The starting design was an antibody Fv, made of heavy (HC) and light (LC) chain variable domains, set against a helical face of a bacterial GTP-binding protein.

The target sequence was: MIQKHILTEEFPEFAEKIHTLKVEDAHFKKLFDEFDELDHEIYRIESDAEPAADETLNDLRVKRVHLKDGIYQYLTSK

The starting Fv was: VH: EVKLQESGGGLVQPGGSMKLSCVASGFTFSEKEMSWVRQSPEKGLEWVAEILTKKYGYATHYAESVKGKFIISRDDSKSRLYLQMNSLRAEDTGIYYCVLRDFFNPESDYWGQGTSVTVSS VL: DIQLTQSPAFMAASPGEKVTITCSVSSSSSASYLHWYQQKSETSPKPWIYGTSNLASGVPVRFSGSGSGTSYSLTISSMEAEDAATYYCQQDRIFSSTFGGGTKLEIK

Predicted complex (target, then binder):
Amino acid sequence: MIQKHILTEEFPEFAEKIHTLKVEDAHFKKLFDEFDELDHEIYRIESDAEPAADETLNDLRVKRVHLKDGIYQYLTSK
Amino acid sequence: EVKLQESGGGLVQPGGSMKLSCVASGFTFSEKEMSWVRQSPEKGLEWVAEILTKKYGYATHYAESVKGKFIISRDDSKSRLYLQMNSLRAEDTGIYYCVLRDFFNPESDYWGQGTSVTVSS
Amino acid sequence: DIQLTQSPAFMAASPGEKVTITCSVSSSSSASYLHWYQQKSETSPKPWIYGTSNLASGVPVRFSGSGSGTSYSLTISSMEAEDAATYYCQQDRIFSSTFGGGTKLEIK
């Protein structure tokens, strides 16, 4: 589920830093929220709650990988 | 030193097509996402399109206003960004900027000088 | 449907006056901070303030930015002739962005 702190599961070594930055860094909060929104959209399509073409889902999955990579780089720079 | 130079603008009739080009230097073009932004008297600044890198399959994103009409593309071997514009209408008139946008480091945006596009009969 | 409303659309200020330009976001749920650009006649927009309050490289310290939620501002503590320009606010998202309509600032 989108609200299950999926980023802290993807990056367990940064779990405490993620919690801190969500409160103290407005840009990180924005990145976190955009990732959460995208992941929820993908979840709705994968669970058949929303219809979508296969190409659309693949595009969203690529976006999720790109955003996850950018968040990782942000976490390592801070 | 980052440099972005647009070309290919000009006058075009409604319904026509035009292809814009942007030559990039001063950074590793193939590793950077690139965007087009336009500016018109009626709508001001408006984001148009973005293209990701080869790592992400050159995925593209478009503003709703241009979806189905415009095609963003890139040639990494020549460090060039393109915008193919089709079915042009008067509302597409404006200055088109090539933009190096770093969403994850927002202090690093670079803009070209722009190329002028006029859609008029 | 995020809209950014800048006000005023136009203003003039004398040298030394304090200037405040505002940007209102139609919904706080999709905005967490804003960027500002300066554009002078016949040039492209330049990054000016990023992340609401951080000055871009080379921006004079008389500029500042502030705000949260749906209300943001750019302030010039003491107007100088070179500050005459159009200022745009921007909300930036990973795969899209929205700009304000601009505020044209002139020197008296």

Residues are numbered sequentially along each chain, not by an antibody convention, and those without an HC or LC label belong to the target. All structures and binding outcomes described here were computed, and none was measured.

The Fv spanned two stretches of the target. CDR-H1 and CDR-H2 gathered around H66 and D69, while CDR-L1 lay against A26, H27 and K30. CDR-H3 reached between them toward L31 and L67, and CDR-L3 ran from E34 and E37 across to K63.

The first variant carried HC L52V, shortening a CDR-H2 leucine that rested against H66. Predicted binding after the mutation was about the same. Valine still reached H66, although HC F104 lost touch with that histidine. Either aliphatic side chain seemed adequate, and the starting design remained the current lead.

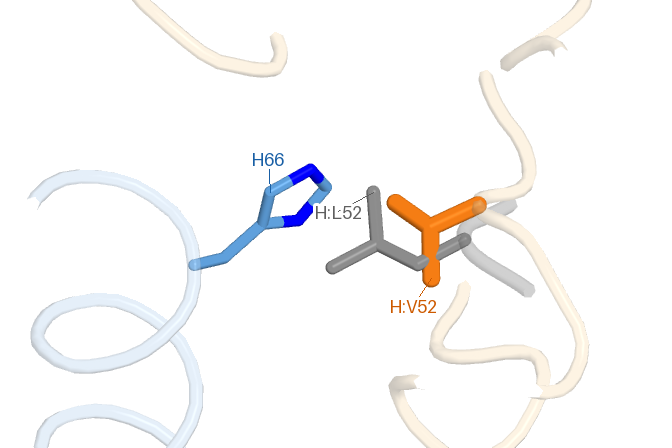
HC L52V beside target H66, with the old side chain in gray, the new one in orange and target residues in blue. These views use one predicted model apiece and draw its polar contacts as dashes; the description keeps to bonds found in a majority of the models.

LC Y33K replaced a CDR-L1 tyrosine that lay across A26, H27 and K30 and hydrogen-bonded to H27. The predicted effect on binding was unfavorable, and the complex could not be modeled reliably. Lysine lacks the broad ring that covered this patch and would bring a positive charge near K30, either of which could have contributed. The tyrosine was kept.

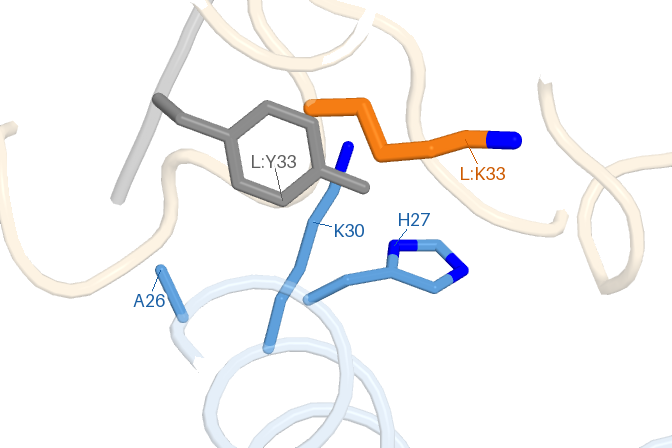
LC Y33K overlaid on the earlier design's pose, with target A26, H27 and K30.

The next variant combined HC E33D and HC F103Y. The CDR-H1 glutamate had touched and hydrogen-bonded to H66, while the CDR-H3 phenylalanine had contacted K30 and L31 and bonded to H27 through its backbone. Incorporating both was predicted to boost affinity. The shorter aspartate preserved the bond to H66, and the tyrosine stayed against L31 while gaining a hydrogen bond to E34. A hydroxyl suits this border between nonpolar and acidic surface, but neither mutation could be credited separately. Both were carried into the new lead.

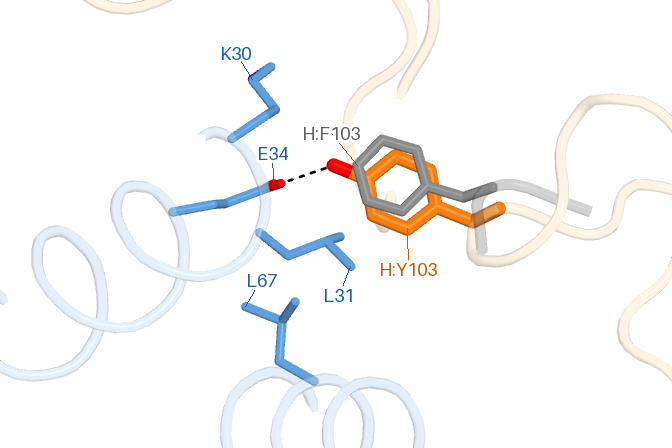
HC F103Y with target K30, L31, E34 and L67.

LC F95M altered a CDR-L3 phenylalanine that, in the current lead, leaned on K63 and H66. Predicted affinity for the target was essentially unchanged. Methionine contacted L60 and K63, and the backbone of LC I94 gained a hydrogen bond to K63. These gains may have offset the lost contact with H66, and the mutation was not adopted.

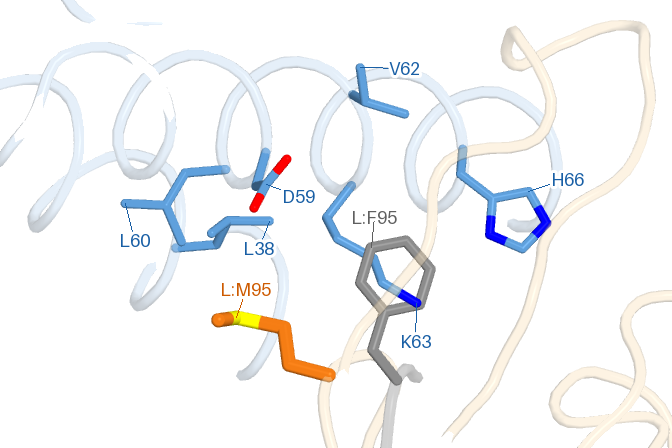
LC F95M with target L60, K63, H66 and nearby residues.

HC Y56N was then paired with the reversion HC Y103F. The first tyrosine, in CDR-H2, covered V65 and H66 and hydrogen-bonded to D69; the second touched L31 and bonded to E34. Modeling suggested that the binder lost affinity. Asparagine contacted only H66, phenylalanine could not bond to E34, and the salt bridge from HC K55 to D69 disappeared. With both sites disturbed, the cost could not be apportioned, and the pair was discarded.

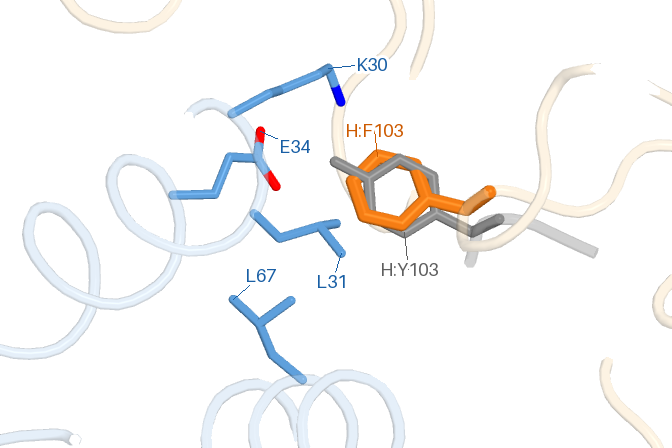
HC Y103F with target K30, L31, E34 and L67.

Another variant joined HC Y56N to LC F95L, removing the ring beside V65, H66 and D69 along with the ring against K63 and H66. When both mutations were made, predicted binding fell sharply. No dependable binding arrangement emerged, perhaps because H66 had lost two aromatic neighbors at once. The current lead was retained.

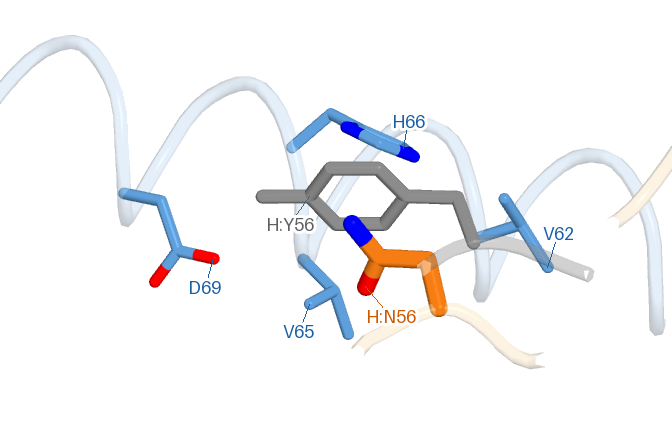
HC Y56N with target V62, V65, H66 and D69.

HC Y56N was also tested alone, replacing the tyrosine that spanned V65, H66 and D69. Predicted binding after this mutation was weaker. Asparagine only grazed H66 and D69, and was probably too short to cover the helix while bonding to the aspartate, so it was rejected. The decline was smaller than in the preceding pair, suggesting that LC F95L had added to the damage there.

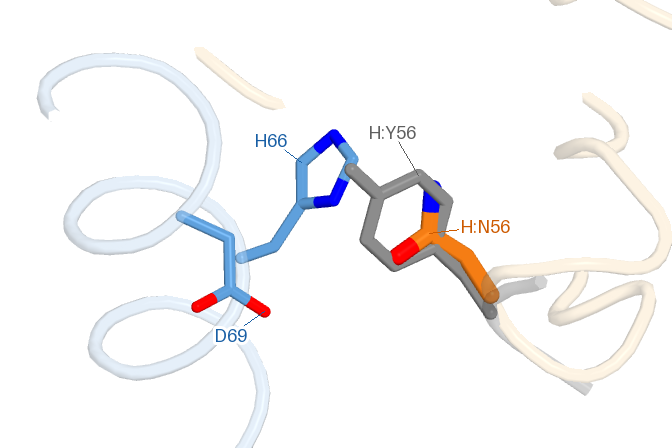
HC Y56N near target H66 and D69, with the old binder overlaid on the new pose.

HC F104D and LC Y33R exchanged aromatic residues for charged ones. The CDR-H3 phenylalanine sat among L31, H66, L67 and G70, with its backbone bonded to H27, and the tyrosine contacted H27 and K30. The predicted effect on binding was strongly unfavorable, with no trustworthy model of the complex. Burying a carboxylate among leucines is costly, and arginine may have been repelled by K30. Either could have been responsible, and neither was kept.

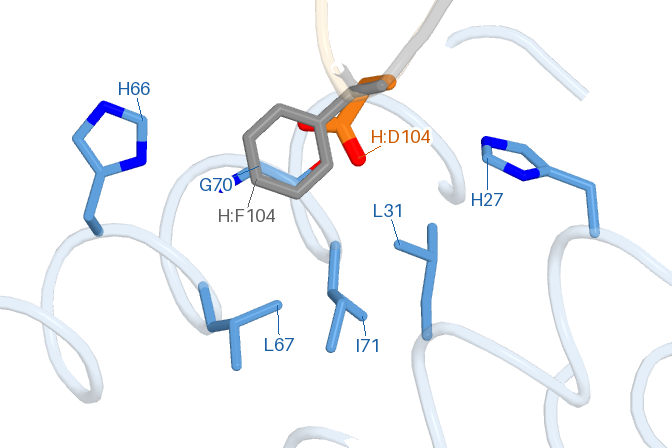
HC F104D overlaid on the earlier design's pose, with target H27, L31, H66, L67 and G70.

LC F95W enlarged the ring that lay against K63 and H66. Incorporating it was predicted to leave affinity about where it was. Tryptophan contacted L38 and K63 and formed a hydrogen bond to H66. The site apparently had room for a larger residue, but the new contacts brought no clear benefit, and the current lead stood.

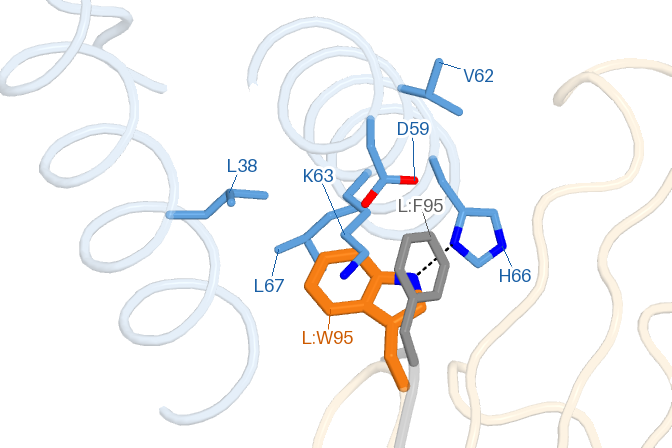
LC F95W with target L38, K63, H66 and nearby residues.

LC S32G and LC I94V each trimmed a side chain. The CDR-L1 serine only brushed K30, whereas the CDR-L3 isoleucine contacted K63 and L67 and bonded to E34 through its backbone. Predicted affinity was greatly reduced, and the Fv could not be placed on the target with any certainty. Glycine might have loosened its loop, or valine might have left a gap. Both were set aside.

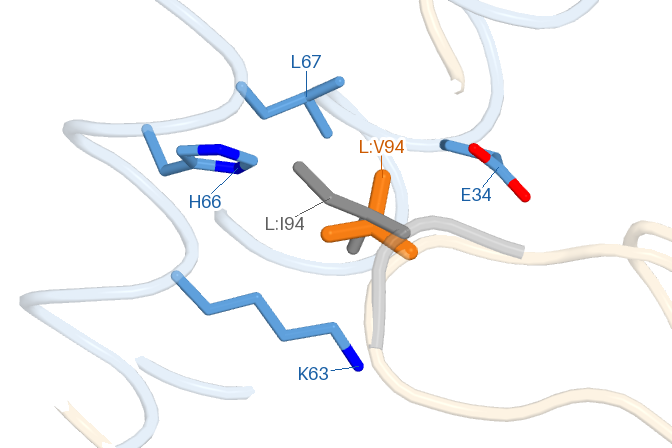
LC I94V with target E34, K63, H66 and L67.

HC D33I was combined with HC Y56N, replacing the aspartate bonded to H66 and the tyrosine alongside V65, H66 and D69. Modeling suggested that the binder lost affinity. Both new residues made only marginal contact with H66, and an isoleucine side chain cannot accept a hydrogen bond. Since HC Y56N was unfavorable alone, the contribution of HC D33I remained uncertain. The pair was dropped.

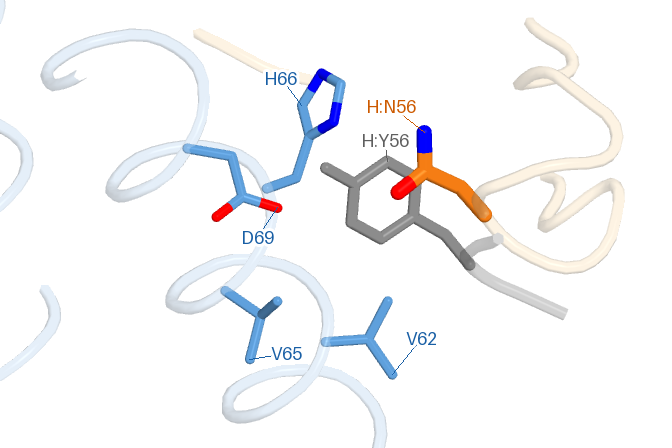
HC Y56N with target V62, V65, H66 and D69.

HC K55Y and LC D92L each removed a charge. The CDR-H2 lysine formed a salt bridge with D69, while the CDR-L3 aspartate only skimmed K30 in the current lead. With these mutations in place, predicted binding went down. Tyrosine scarcely reached D69, and leucine remained at the fringe of K30. The lost salt bridge was a plausible cause, although it was not tested separately, and both charges were retained.

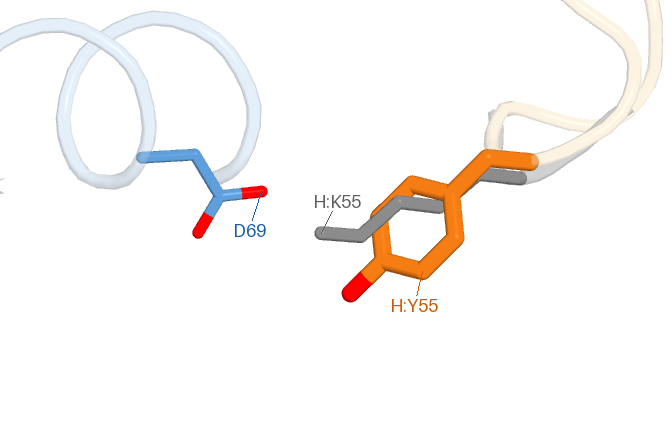
HC K55Y beside target D69.

LC I94V was next made by itself, taking one carbon from the isoleucine that contacted K63 and L67 and made a backbone bond to E34. Predicted binding was much weaker, and no reliable complex was obtained. This mutation was therefore sufficient to account for the earlier loss alongside LC S32G. A close fit against L67 may have mattered, though the contacts did not fully explain so large an effect. Isoleucine was kept.

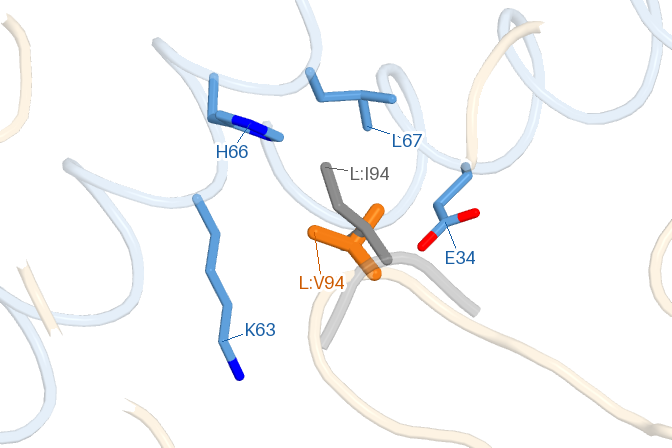
LC I94V with target E34, K63, H66 and L67.

HC S108L changed a CDR-H3 serine with no persistent target contact, and was accompanied by LC F95Y at the phenylalanine against K63 and H66. The predicted effect on binding was favorable. Tyrosine preserved both contacts and added a hydrogen bond to H66, and LC D92 gained a salt bridge with K30. The leucine stayed clear of the target. The new bonds offered a possible explanation, but tryptophan had also bonded to H66 without benefit, and an indirect role for the leucine could not be excluded. This variant became the current lead.

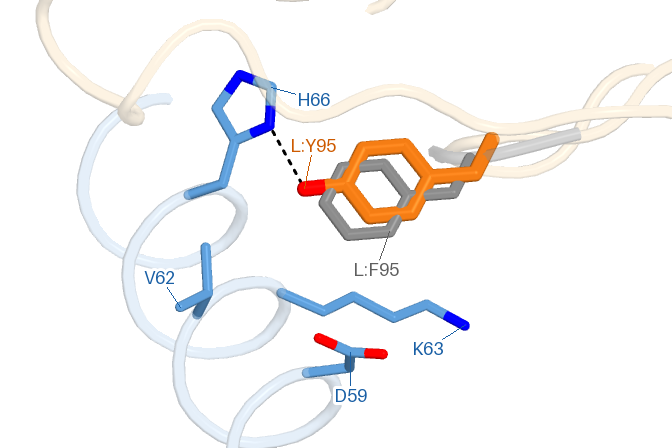
LC F95Y with target D59, V62, K63 and H66.

HC F104Y added a hydroxyl to the ring lodged among L31, H66, L67 and G70. Incorporating it was predicted to reduce affinity. Tyrosine kept those contacts and hydrogen-bonded to H66, but its backbone bond to H27 gave way to one from HC Y103, and LC I94 lost contact with H66. The extra polar bulk may have crowded a largely nonpolar site. The mutation was rejected.

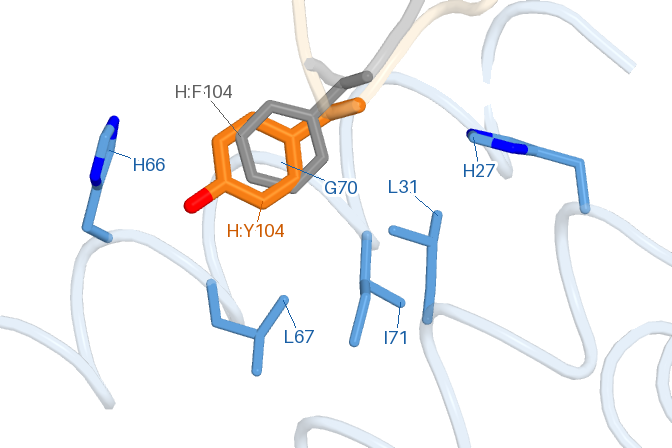
HC F104Y with target H27, L31, H66, L67 and G70.

LC S30R replaced a CDR-L1 serine that had no lasting contact with the target. Predicted affinity was essentially unchanged. Arginine also failed to engage the target, which probably explained the lack of effect, and it was not carried forward.

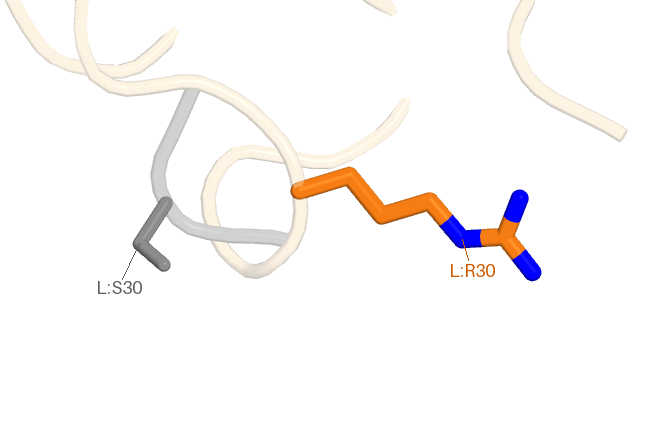
LC S30R with the old binder overlaid on the new pose and no target residue near enough to be drawn.

HC Y56E and LC Y33I replaced the tyrosine against V65, H66 and D69 and the tyrosine against H27 and K30. Modeling suggested that the binder lost much of its affinity, and it yielded no credible pose. Glutamate would set a negative charge beside D69, and isoleucine lacks a flat aromatic face. Their effects could not be separated, and both tyrosines stayed.

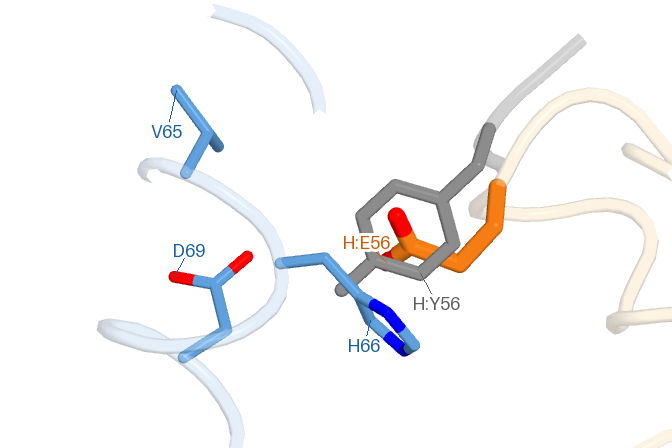
HC Y56E with target V65, H66 and D69.

HC F104V put a small, branched side chain in place of the ring among L31, H66, L67 and G70. When this mutation was made, predicted binding went up. The Fv settled into a different position, with valine keeping the backbone bond to H27 and contacting G70, Q73 and Y74. HC Y103 left K30, L31 and E34 to lie against H66, L67 and G70, bonding to H27 and to the backbone of H66 and G70. HC Y56 also gained packing against D69, and framework residue HC H61 met K63. The smaller nonpolar residue probably made room for its neighbor to occupy the site, and the mutation was adopted.

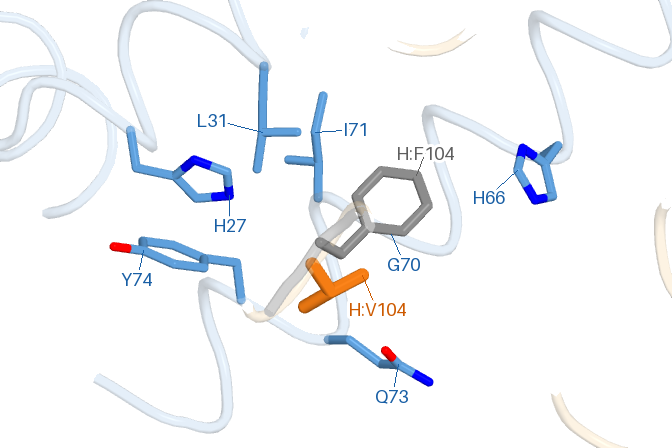
HC F104V with target H27, G70, Q73, Y74 and nearby residues.

This variant was the best overall. It carried HC E33D, HC F103Y, HC F104V, HC S108L and LC F95Y, had a confidently modeled interface, and was predicted to bind far better than the starting design.

Its sequence was: VH: EVKLQESGGGLVQPGGSMKLSCVASGFTFSEKDMSWVRQSPEKGLEWVAEILTKKYGYATHYAESVKGKFIISRDDSKSRLYLQMNSLRAEDTGIYYCVLRDYVNPELDYWGQGTSVTVSS VL: DIQLTQSPAFMAASPGEKVTITCSVSSSSSASYLHWYQQKSETSPKPWIYGTSNLASGVPVRFSGSGSGTSYSLTISSMEAEDAATYYCQQDRIYSSTFGGGTKLEIK

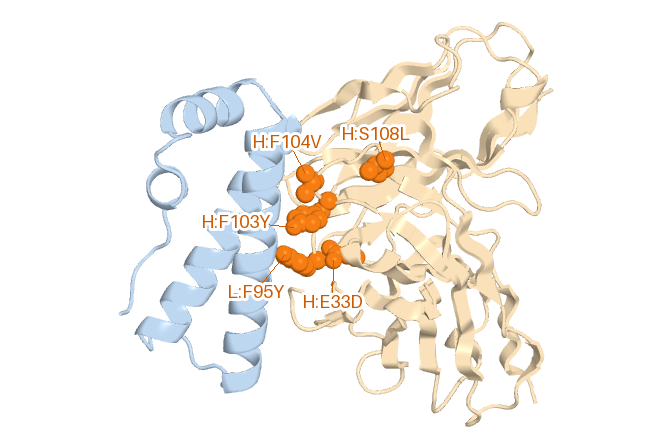
The final complex, with the target in pale blue, the binder in pale orange and side chains that differ from the start as orange spheres.

Taken together, the predictions favored a binder that surrounded H66, with aspartate at HC 33, an aliphatic residue at HC 52 and tyrosines at HC 56, HC 103 and LC 95. Of these, LC 95 was fairly tolerant, accepting methionine or tryptophan. Beside HC Y103, they preferred a small nonpolar residue at HC 104, facing G70, Q73 and Y74. They also favored tyrosine at LC 33 over H27 and K30, and isoleucine at LC 94 against L67. Complementary charges completed the modeled interface, pairing HC K55 with D69, LC D92 with K30 and LC R93 with E37, although none was tested alone.

The predictions argued against shortening LC I94 or HC Y56, putting a positive charge at LC 33, or adding polar bulk at HC 104. Acidic residues at HC 56 or HC 104 were also suspect, on the evidence of paired mutations. A new hydrogen bond alone did not ensure better predicted binding, which appeared to depend on how the neighboring side chains fitted together around H66 and L67.